# Editing a minibinder against TubR

The target is the DNA-binding protein TubR: MAVNKNEYKILIMLKENQCTTELKSFTYTKLCNISKLSMSTVRRSIKKFLELQYVKEGCKQGISKTFYITPNGIEKLKSIM

The starting binder is: KKKKKKKKYTGEEALYAVDELDVDDDDEVEEALEQAEGAAAQALMRAILIRMFKNEGSPGFIRWLQ

This is the structural model for those sequences.
Amino acid sequence: MAVNKNEYKILIMLKENQCTTELKSFTYTKLCNISKLSMSTVRRSIKKFLELQYVKEGCKQGISKTFYITPNGIEKLKSIM
Amino acid sequence: KKKKKKKKYTGEEALYAVDELDVDDDDEVEEALEQAEGAAAQALMRAILIRMFKNEGSPGFIRWLQ
């Protein structure tokens, strides 16, 4: 399960902003703004993380989906410590 | 001018290698990671992420990475 630099950037940003619950989660747009990555990169990364269960959908912000990091995602971050 | 092929990195060598690496160049980063093995690849990835966040002025994100 190779995770590249940009994908790690997204996981780290979720963890460091305490986006760890359904109520503390970021939209795609917020992720683009703080990561400085393209929307296509962010969407692709989130899809991969959902499949790997590193990320889950949180509470919607209006009609916008949000995402937060799971304990599995946090363990993946710990693997590069 | 890339002359090094099949280079193996140790953990300490990974830290020094990142100083010469453009961490925003995805191709250069991927090539460097392909030259590292096991624990050295993990150390290199960690060093790349630390440098990247440091360059962006966000050192708080890397505090837990050290």

All structures here, and all verdicts on whether an edit helps or hurts binding, are computed rather than measured.

## Met45→Ile and Leu65→Phe

Binder Met45 rests against target Asn4, Lys5 and Tyr8, and binder Leu65 against target Ile80. Can isoleucine and phenylalanine stand in?

The pair is expected to hurt and is dropped. No reliable complex emerges; both sites stay hydrophobic, so shape may be the problem.

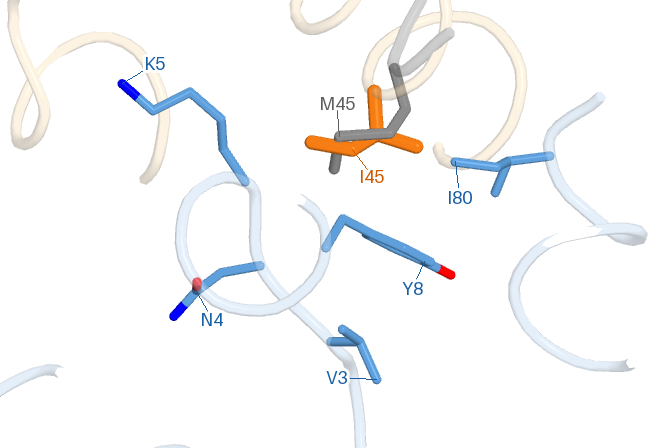
Met45→Ile, with the old side chain gray, the new one orange, and target residues including Asn4, Lys5 and Tyr8 blue. Throughout, dashed lines are the polar contacts of just the one model drawn; the discussion ignores those that don't recur across predictions.

## Gln42→Glu, Leu49→Gly and Phe53→Tyr

Binder Gln42 hydrogen-bonds to the target's Ser79 backbone, while binder Leu49 and Phe53 together cover target Tyr8, Lys9, Ile12 and Met13. What follows from editing all three?

Predicted binding falls sharply, and the parent sequence stays. The binder's placement becomes uncertain. Glycine may leave a hydrophobic gap, though its effect is not isolated.

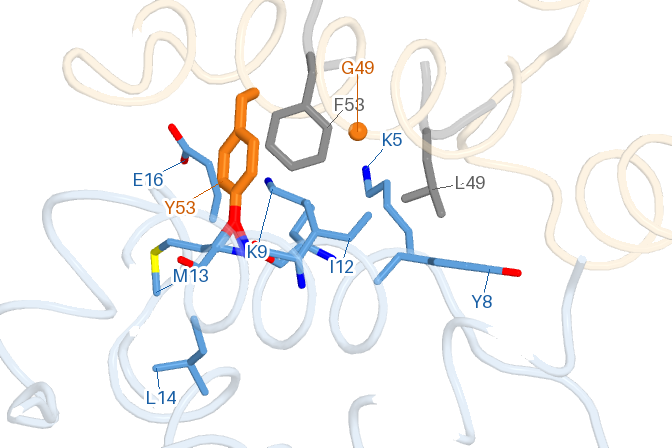
Phe53→Tyr and Leu49→Gly beside target Tyr8, Lys9, Ile12 and Met13.

## Val23→Ser and Val29→Ala

Both binder valines meet target Lys5, Val23 through a backbone hydrogen bond and Val29 through packing. Will smaller residues serve?

They are expected to hurt badly and are discarded. With no dependable model of the complex, weaker support around Lys5 is only a guess.

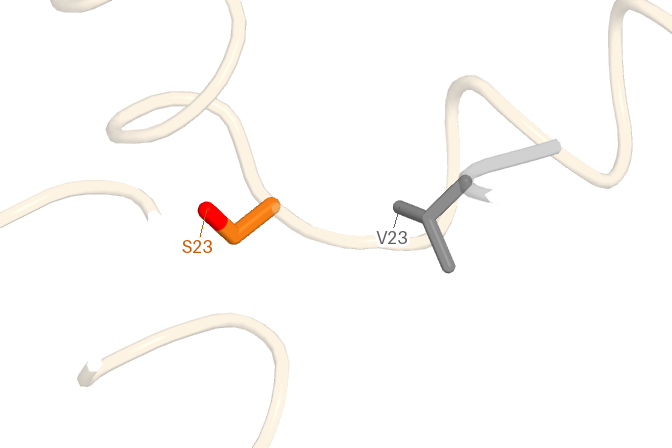
Val23→Ser, overlaid on the parent's pose.

## Val23→Leu, Arg46→Lys and Phe53→Met

In the binder, Val23 bonds to target Lys5, Arg46 grazes target Ile80 and Met81, and Phe53 covers target Lys9, Ile12 and Met13. How do chemically similar replacements fare?

Modelled binding is far worse, so none is kept. The new contacts are uncertain, but flexible methionine may substitute poorly for a flat ring.

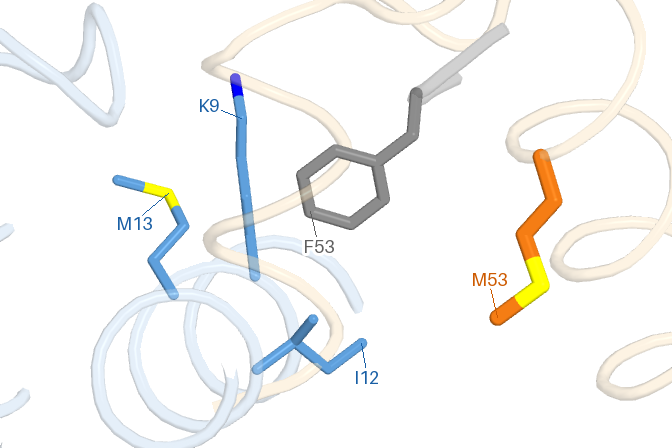
Phe53→Met on the parent's pose, with target Lys9, Ile12 and Met13.

## Met45→Leu, Leu49→Tyr and Met52→Ser

These residues of the binder's third helix together contact target Asn4, Lys5, Tyr8, Lys9 and Ile12. What does reshaping this face do?

It is expected to hurt greatly, leaving the parent sequence in place. The binder cannot be placed reliably; tyrosine might crowd the interface, while serine offers less nonpolar surface.

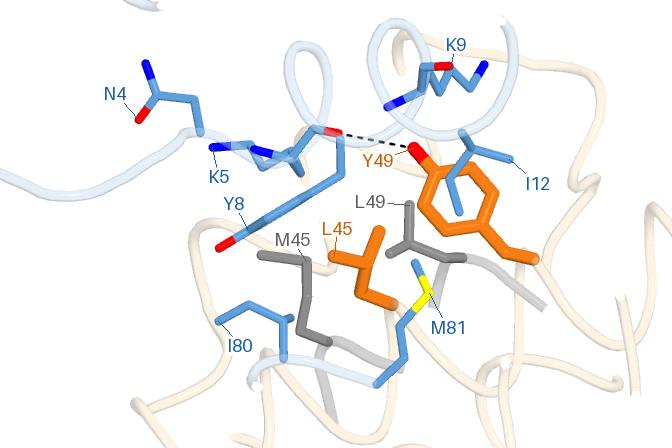
Leu49→Tyr and Met45→Leu near target Asn4, Lys5, Tyr8 and Ile12.

## Gln42→Arg and Trp64→Ala

Binder Gln42 bonds to the target's Ser79 backbone, and binder Trp64 spans target Ile12, Glu16, Leu77 and Met81. What happens when one grows and the other shrinks?

The edits are expected to help, and both enter the parent sequence. Arg42 keeps the hydrogen bond and adds packing against target Ser79 and Ile80. Ala64 touches target Glu16 and forms a backbone hydrogen bond to it. These gains may outweigh losing the tryptophan ring, but neither edit can be credited alone.

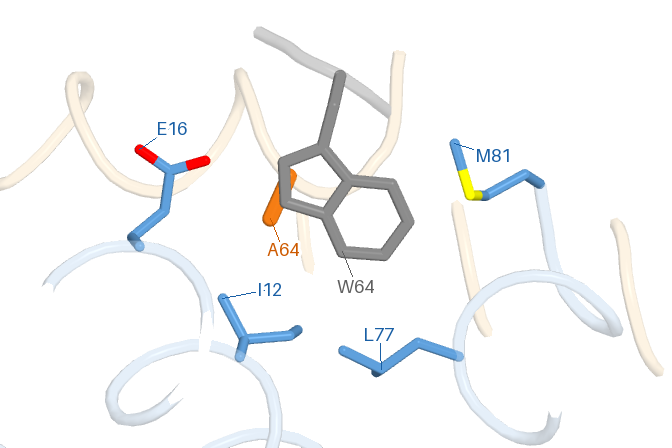
Trp64→Ala with target Ile12, Glu16, Leu77 and Met81.

## Arg51→Lys

Binder Arg51 has no lasting contact with TubR. Does lysine make a difference?

Predicted binding is about the same, and arginine stays. Lysine also makes no stable contact and keeps the charge, which probably explains the tie.

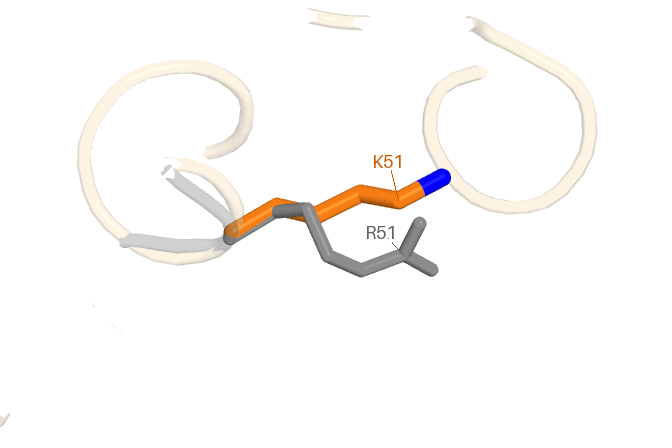
Arg51→Lys on the binder.

## Ile48→Lys and Phe53→Asp

Binder Ile48 lies against target Lys5, and binder Phe53 against target Lys9, Ile12 and Met13. Do charges suit these sites?

This design is expected to hurt binding severely and is set aside. No trustworthy arrangement is found. The new lysine may repel Lys5, and burying aspartate against nonpolar side chains is likely costly.

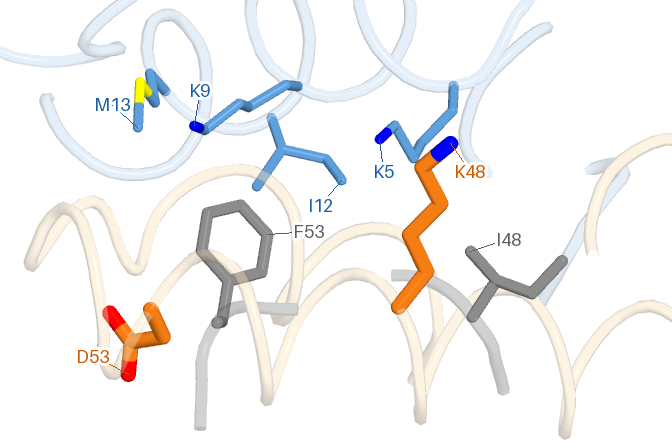
Phe53→Asp and Ile48→Lys on the parent's pose, with target Lys5, Lys9, Ile12 and Met13.

## Phe61→Glu

Binder Phe61, in the fourth helix, touches target Ile12, Met13 and Glu16. Does a charge suit this site?

Glutamate is expected to help and is carried forward. It still meets Ile12 and Glu16 but leaves Met13, and binder Leu65 loses target Ile80. These contacts do not explain the gain, especially with two acidic residues now adjacent.

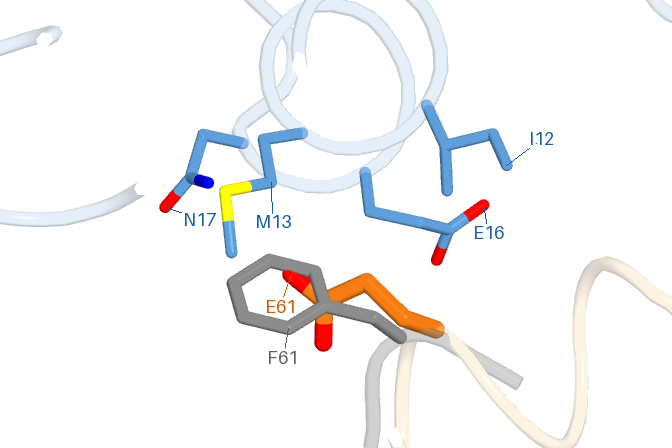
Phe61→Glu beside target Ile12, Met13 and Glu16.

## Met45→Leu and Glu61→Arg

Binder Met45 now sits among target Asn4, Lys5, Tyr8 and Ile80, while binder Glu61 meets target Ile12 and Glu16. What comes of branching one side chain and reversing the other's charge?

A large loss of binding is predicted, so the parent sequence stands. The interface is unresolved. Every design replacing Met45 so far does worse, suggesting that its unbranched chain matters, although other edits always accompany the change.

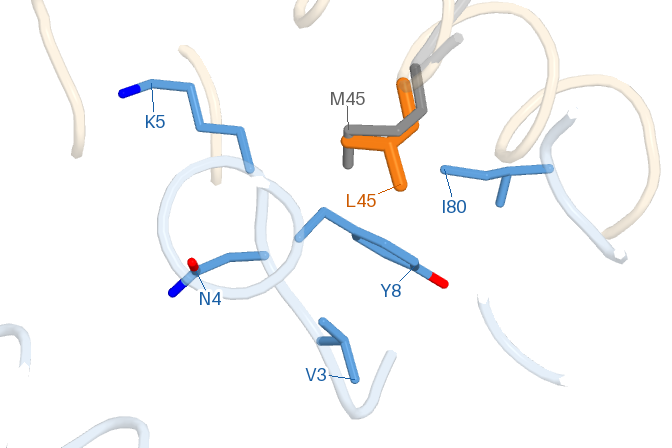
Met45→Leu among target Asn4, Lys5, Tyr8 and Ile80.

## Lys6→Gly and Leu15→Ala

Neither Lys6, in the binder's opening loop, nor Leu15, in its first helix, steadily touches TubR. Does trimming them matter?

The edits are expected to be neutral and are not adopted. Their replacements also form no lasting contacts, presumably leaving the interface undisturbed.

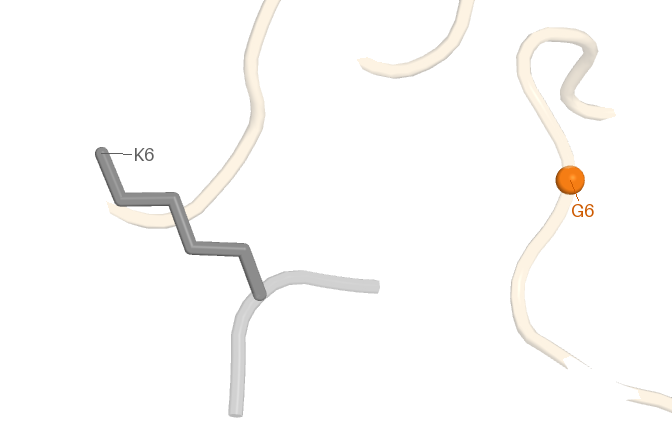
Lys6→Gly, with the old binder overlaid on the new pose.

## Gly60→Glu and Glu61→Leu

Binder Gly60 brushes target Glu16, and binder Glu61 contacts target Ile12 and Glu16. What if the acid moves back one position and leucine takes its place?

The change is expected to hurt and is rejected. Glu60 only skims Glu16. Leu61 adds target Met13 and binder Leu65 regains target Ile80, but binder Phe53 loses Met13. Like phenylalanine, leucine at 61 may favor a less useful packing arrangement, though repulsion between Glu60 and Glu16 could also contribute.

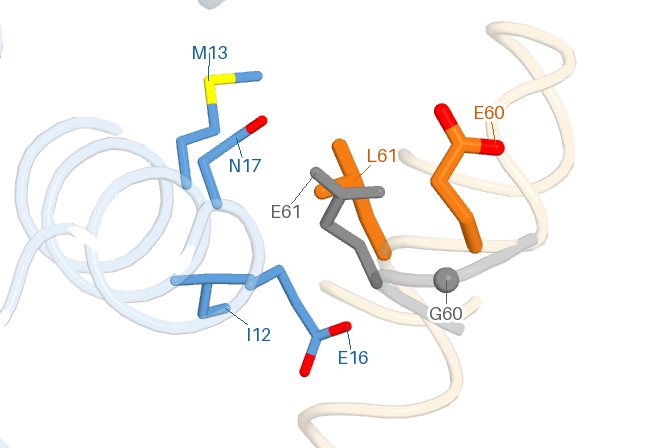
Glu61→Leu and Gly60→Glu near target Ile12, Met13 and Glu16.

## Phe53→Pro

Binder Phe53 presses against target Lys9, Ile12 and Met13. Can proline take over?

This edit alone is expected to hurt greatly, so phenylalanine remains. No bound position is convincing. Proline removes the aromatic surface and, lacking a backbone amide hydrogen, probably disturbs the third helix.

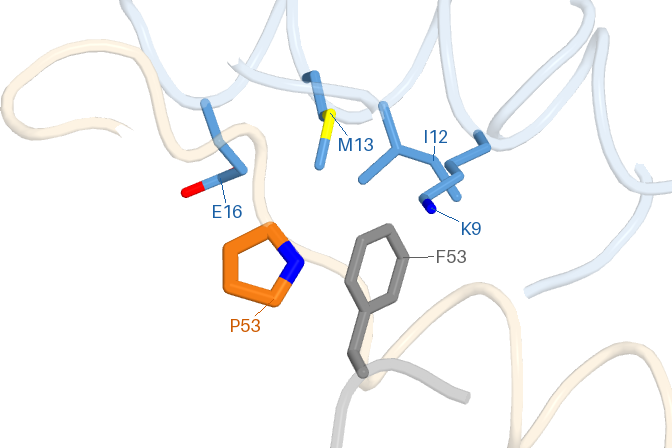
Phe53→Pro on the parent's pose, with target Lys9, Ile12 and Met13.

## Arg42→Trp and Met52→Trp

Binder Arg42 engages target Ser79 and Ile80, and binder Met52 lies along target Lys5 and Lys9. How do two tryptophans fare?

Computed binding drops steeply, and neither is retained. The complex is too uncertain to read, but the rigid rings may not fit where flexible chains do.

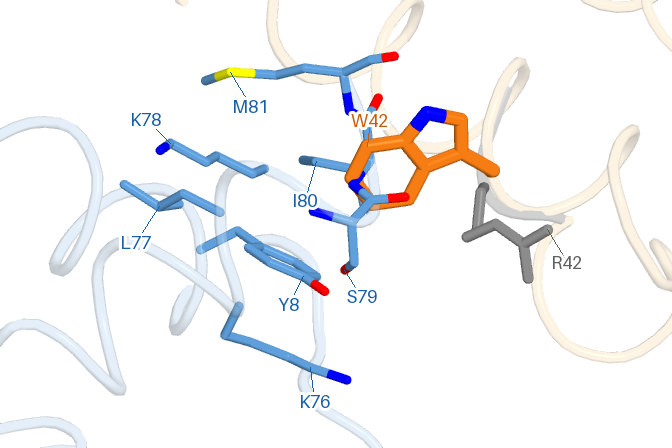
Arg42→Trp on the parent's pose, near target Tyr8, Ser79 and Ile80.

## Lys1→Asn, Gly11→Pro and Ile62→Val

These positions, at the binder's tip and in its first and fourth helices, have no persistent target contacts. What does editing them do?

Together the edits are expected to help, and all join the parent sequence. The new residues make no steady contacts either, so the interface offers no explanation; an effect on the binder's own fold is possible.

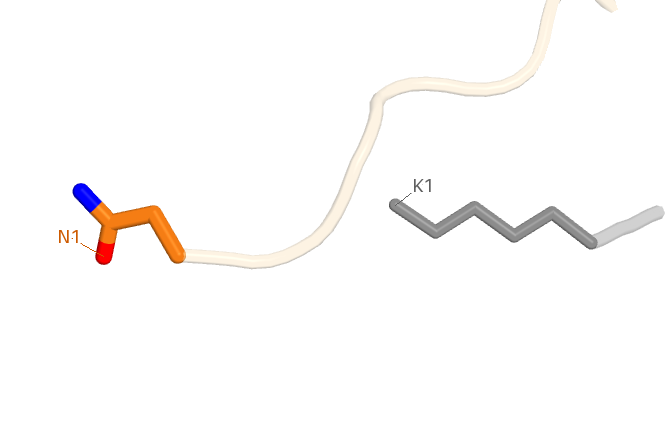
Lys1→Asn, with the old binder overlaid on the new pose.

## Val23→Gln and Leu49→Met

Binder Val23 makes a backbone hydrogen bond to target Lys5, and binder Leu49 nestles against target Lys5, Tyr8 and Ile12. What do longer side chains bring?

They are expected to hurt badly and are left out. Gln23 keeps the bond, while Met49 trades Ile12 for target Lys9. Binder Leu65 gains target Met81, but binder Asp26 loses its hydrogen bond to target Asn6, and binder Val29 leaves Lys5. A loosened second helix may account for the decline.

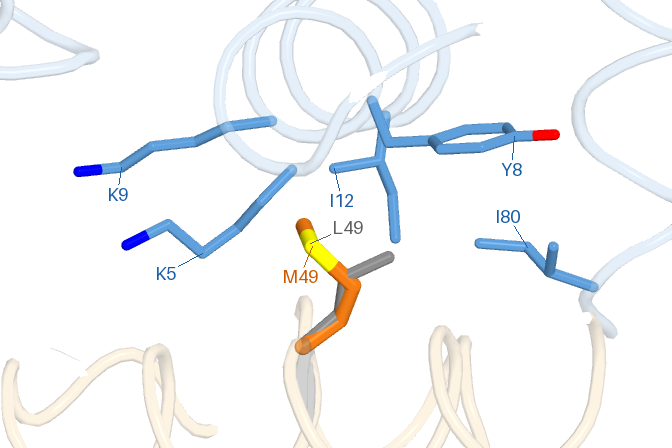
Leu49→Met with target Lys5, Tyr8, Lys9 and Ile12.

## Glu37→Asp and Ser58→Lys

Both binder residues occupy loops without stable target contacts. What is the effect of a shorter acid and an added positive charge?

The pair is expected to help and is kept. Asp37 remains unengaged, Lys58 lightly brushes target Met13 and Ile34, and binder Arg46 loses its packing against target Met81. These small shifts leave the gain unexplained.

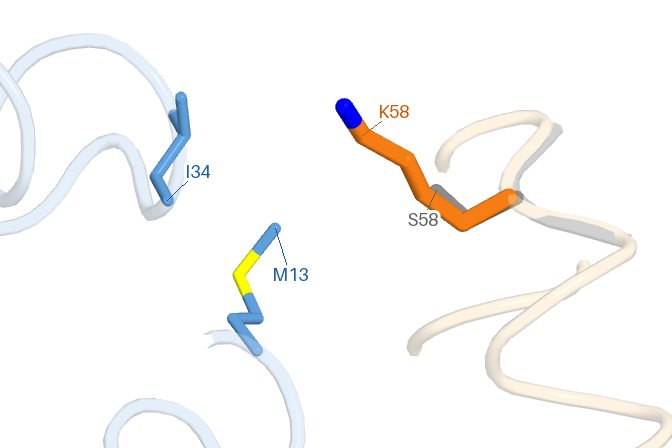
Ser58→Lys near target Met13 and Ile34.

## What TubR wants from a binder

The best design overall is: NKKKKKKKYTPEEALYAVDELDVDDDDEVEEALEQADGAAARALMRAILIRMFKNEGKPGEVRALQ

It carries Lys1→Asn, Gly11→Pro, Glu37→Asp, Gln42→Arg, Ser58→Lys, Phe61→Glu, Ile62→Val and Trp64→Ala. Its interface is modelled with confidence, and its predicted binding is far better than the starting binder's.

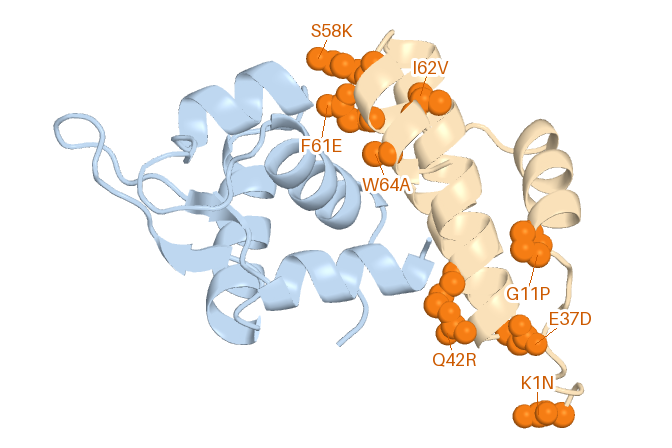
The final complex, with TubR pale blue, the binder pale orange and side chains that differ from the start as orange spheres.

The predictions favor a hydrophobic face on the binder's third helix: flexible Met45 and Met52, aliphatic Ile48 and Leu49, and aromatic Phe53. Together these cover target Asn4, Lys5, Tyr8, Lys9, Ile12 and Met13. Acids complement the target's lysines, with binder Asp26 forming a salt bridge to Lys5 and binder Glu56 to Lys9. Binder Val23 and Val29 complete the setting around Lys5.

At the edges, the predictions favor binder Arg42 against target Ile80, introduced together with small Ala64 beside target Glu16, and they prefer glutamate to phenylalanine at binder position 61. More hydrophobic contact is therefore not always an advantage.

They disfavor proline at binder position 53, and designs that add charge to the hydrophobic face, reshape it or replace Val23. Most of that evidence comes from combined edits, so it supports preserving the region more firmly than any single side chain.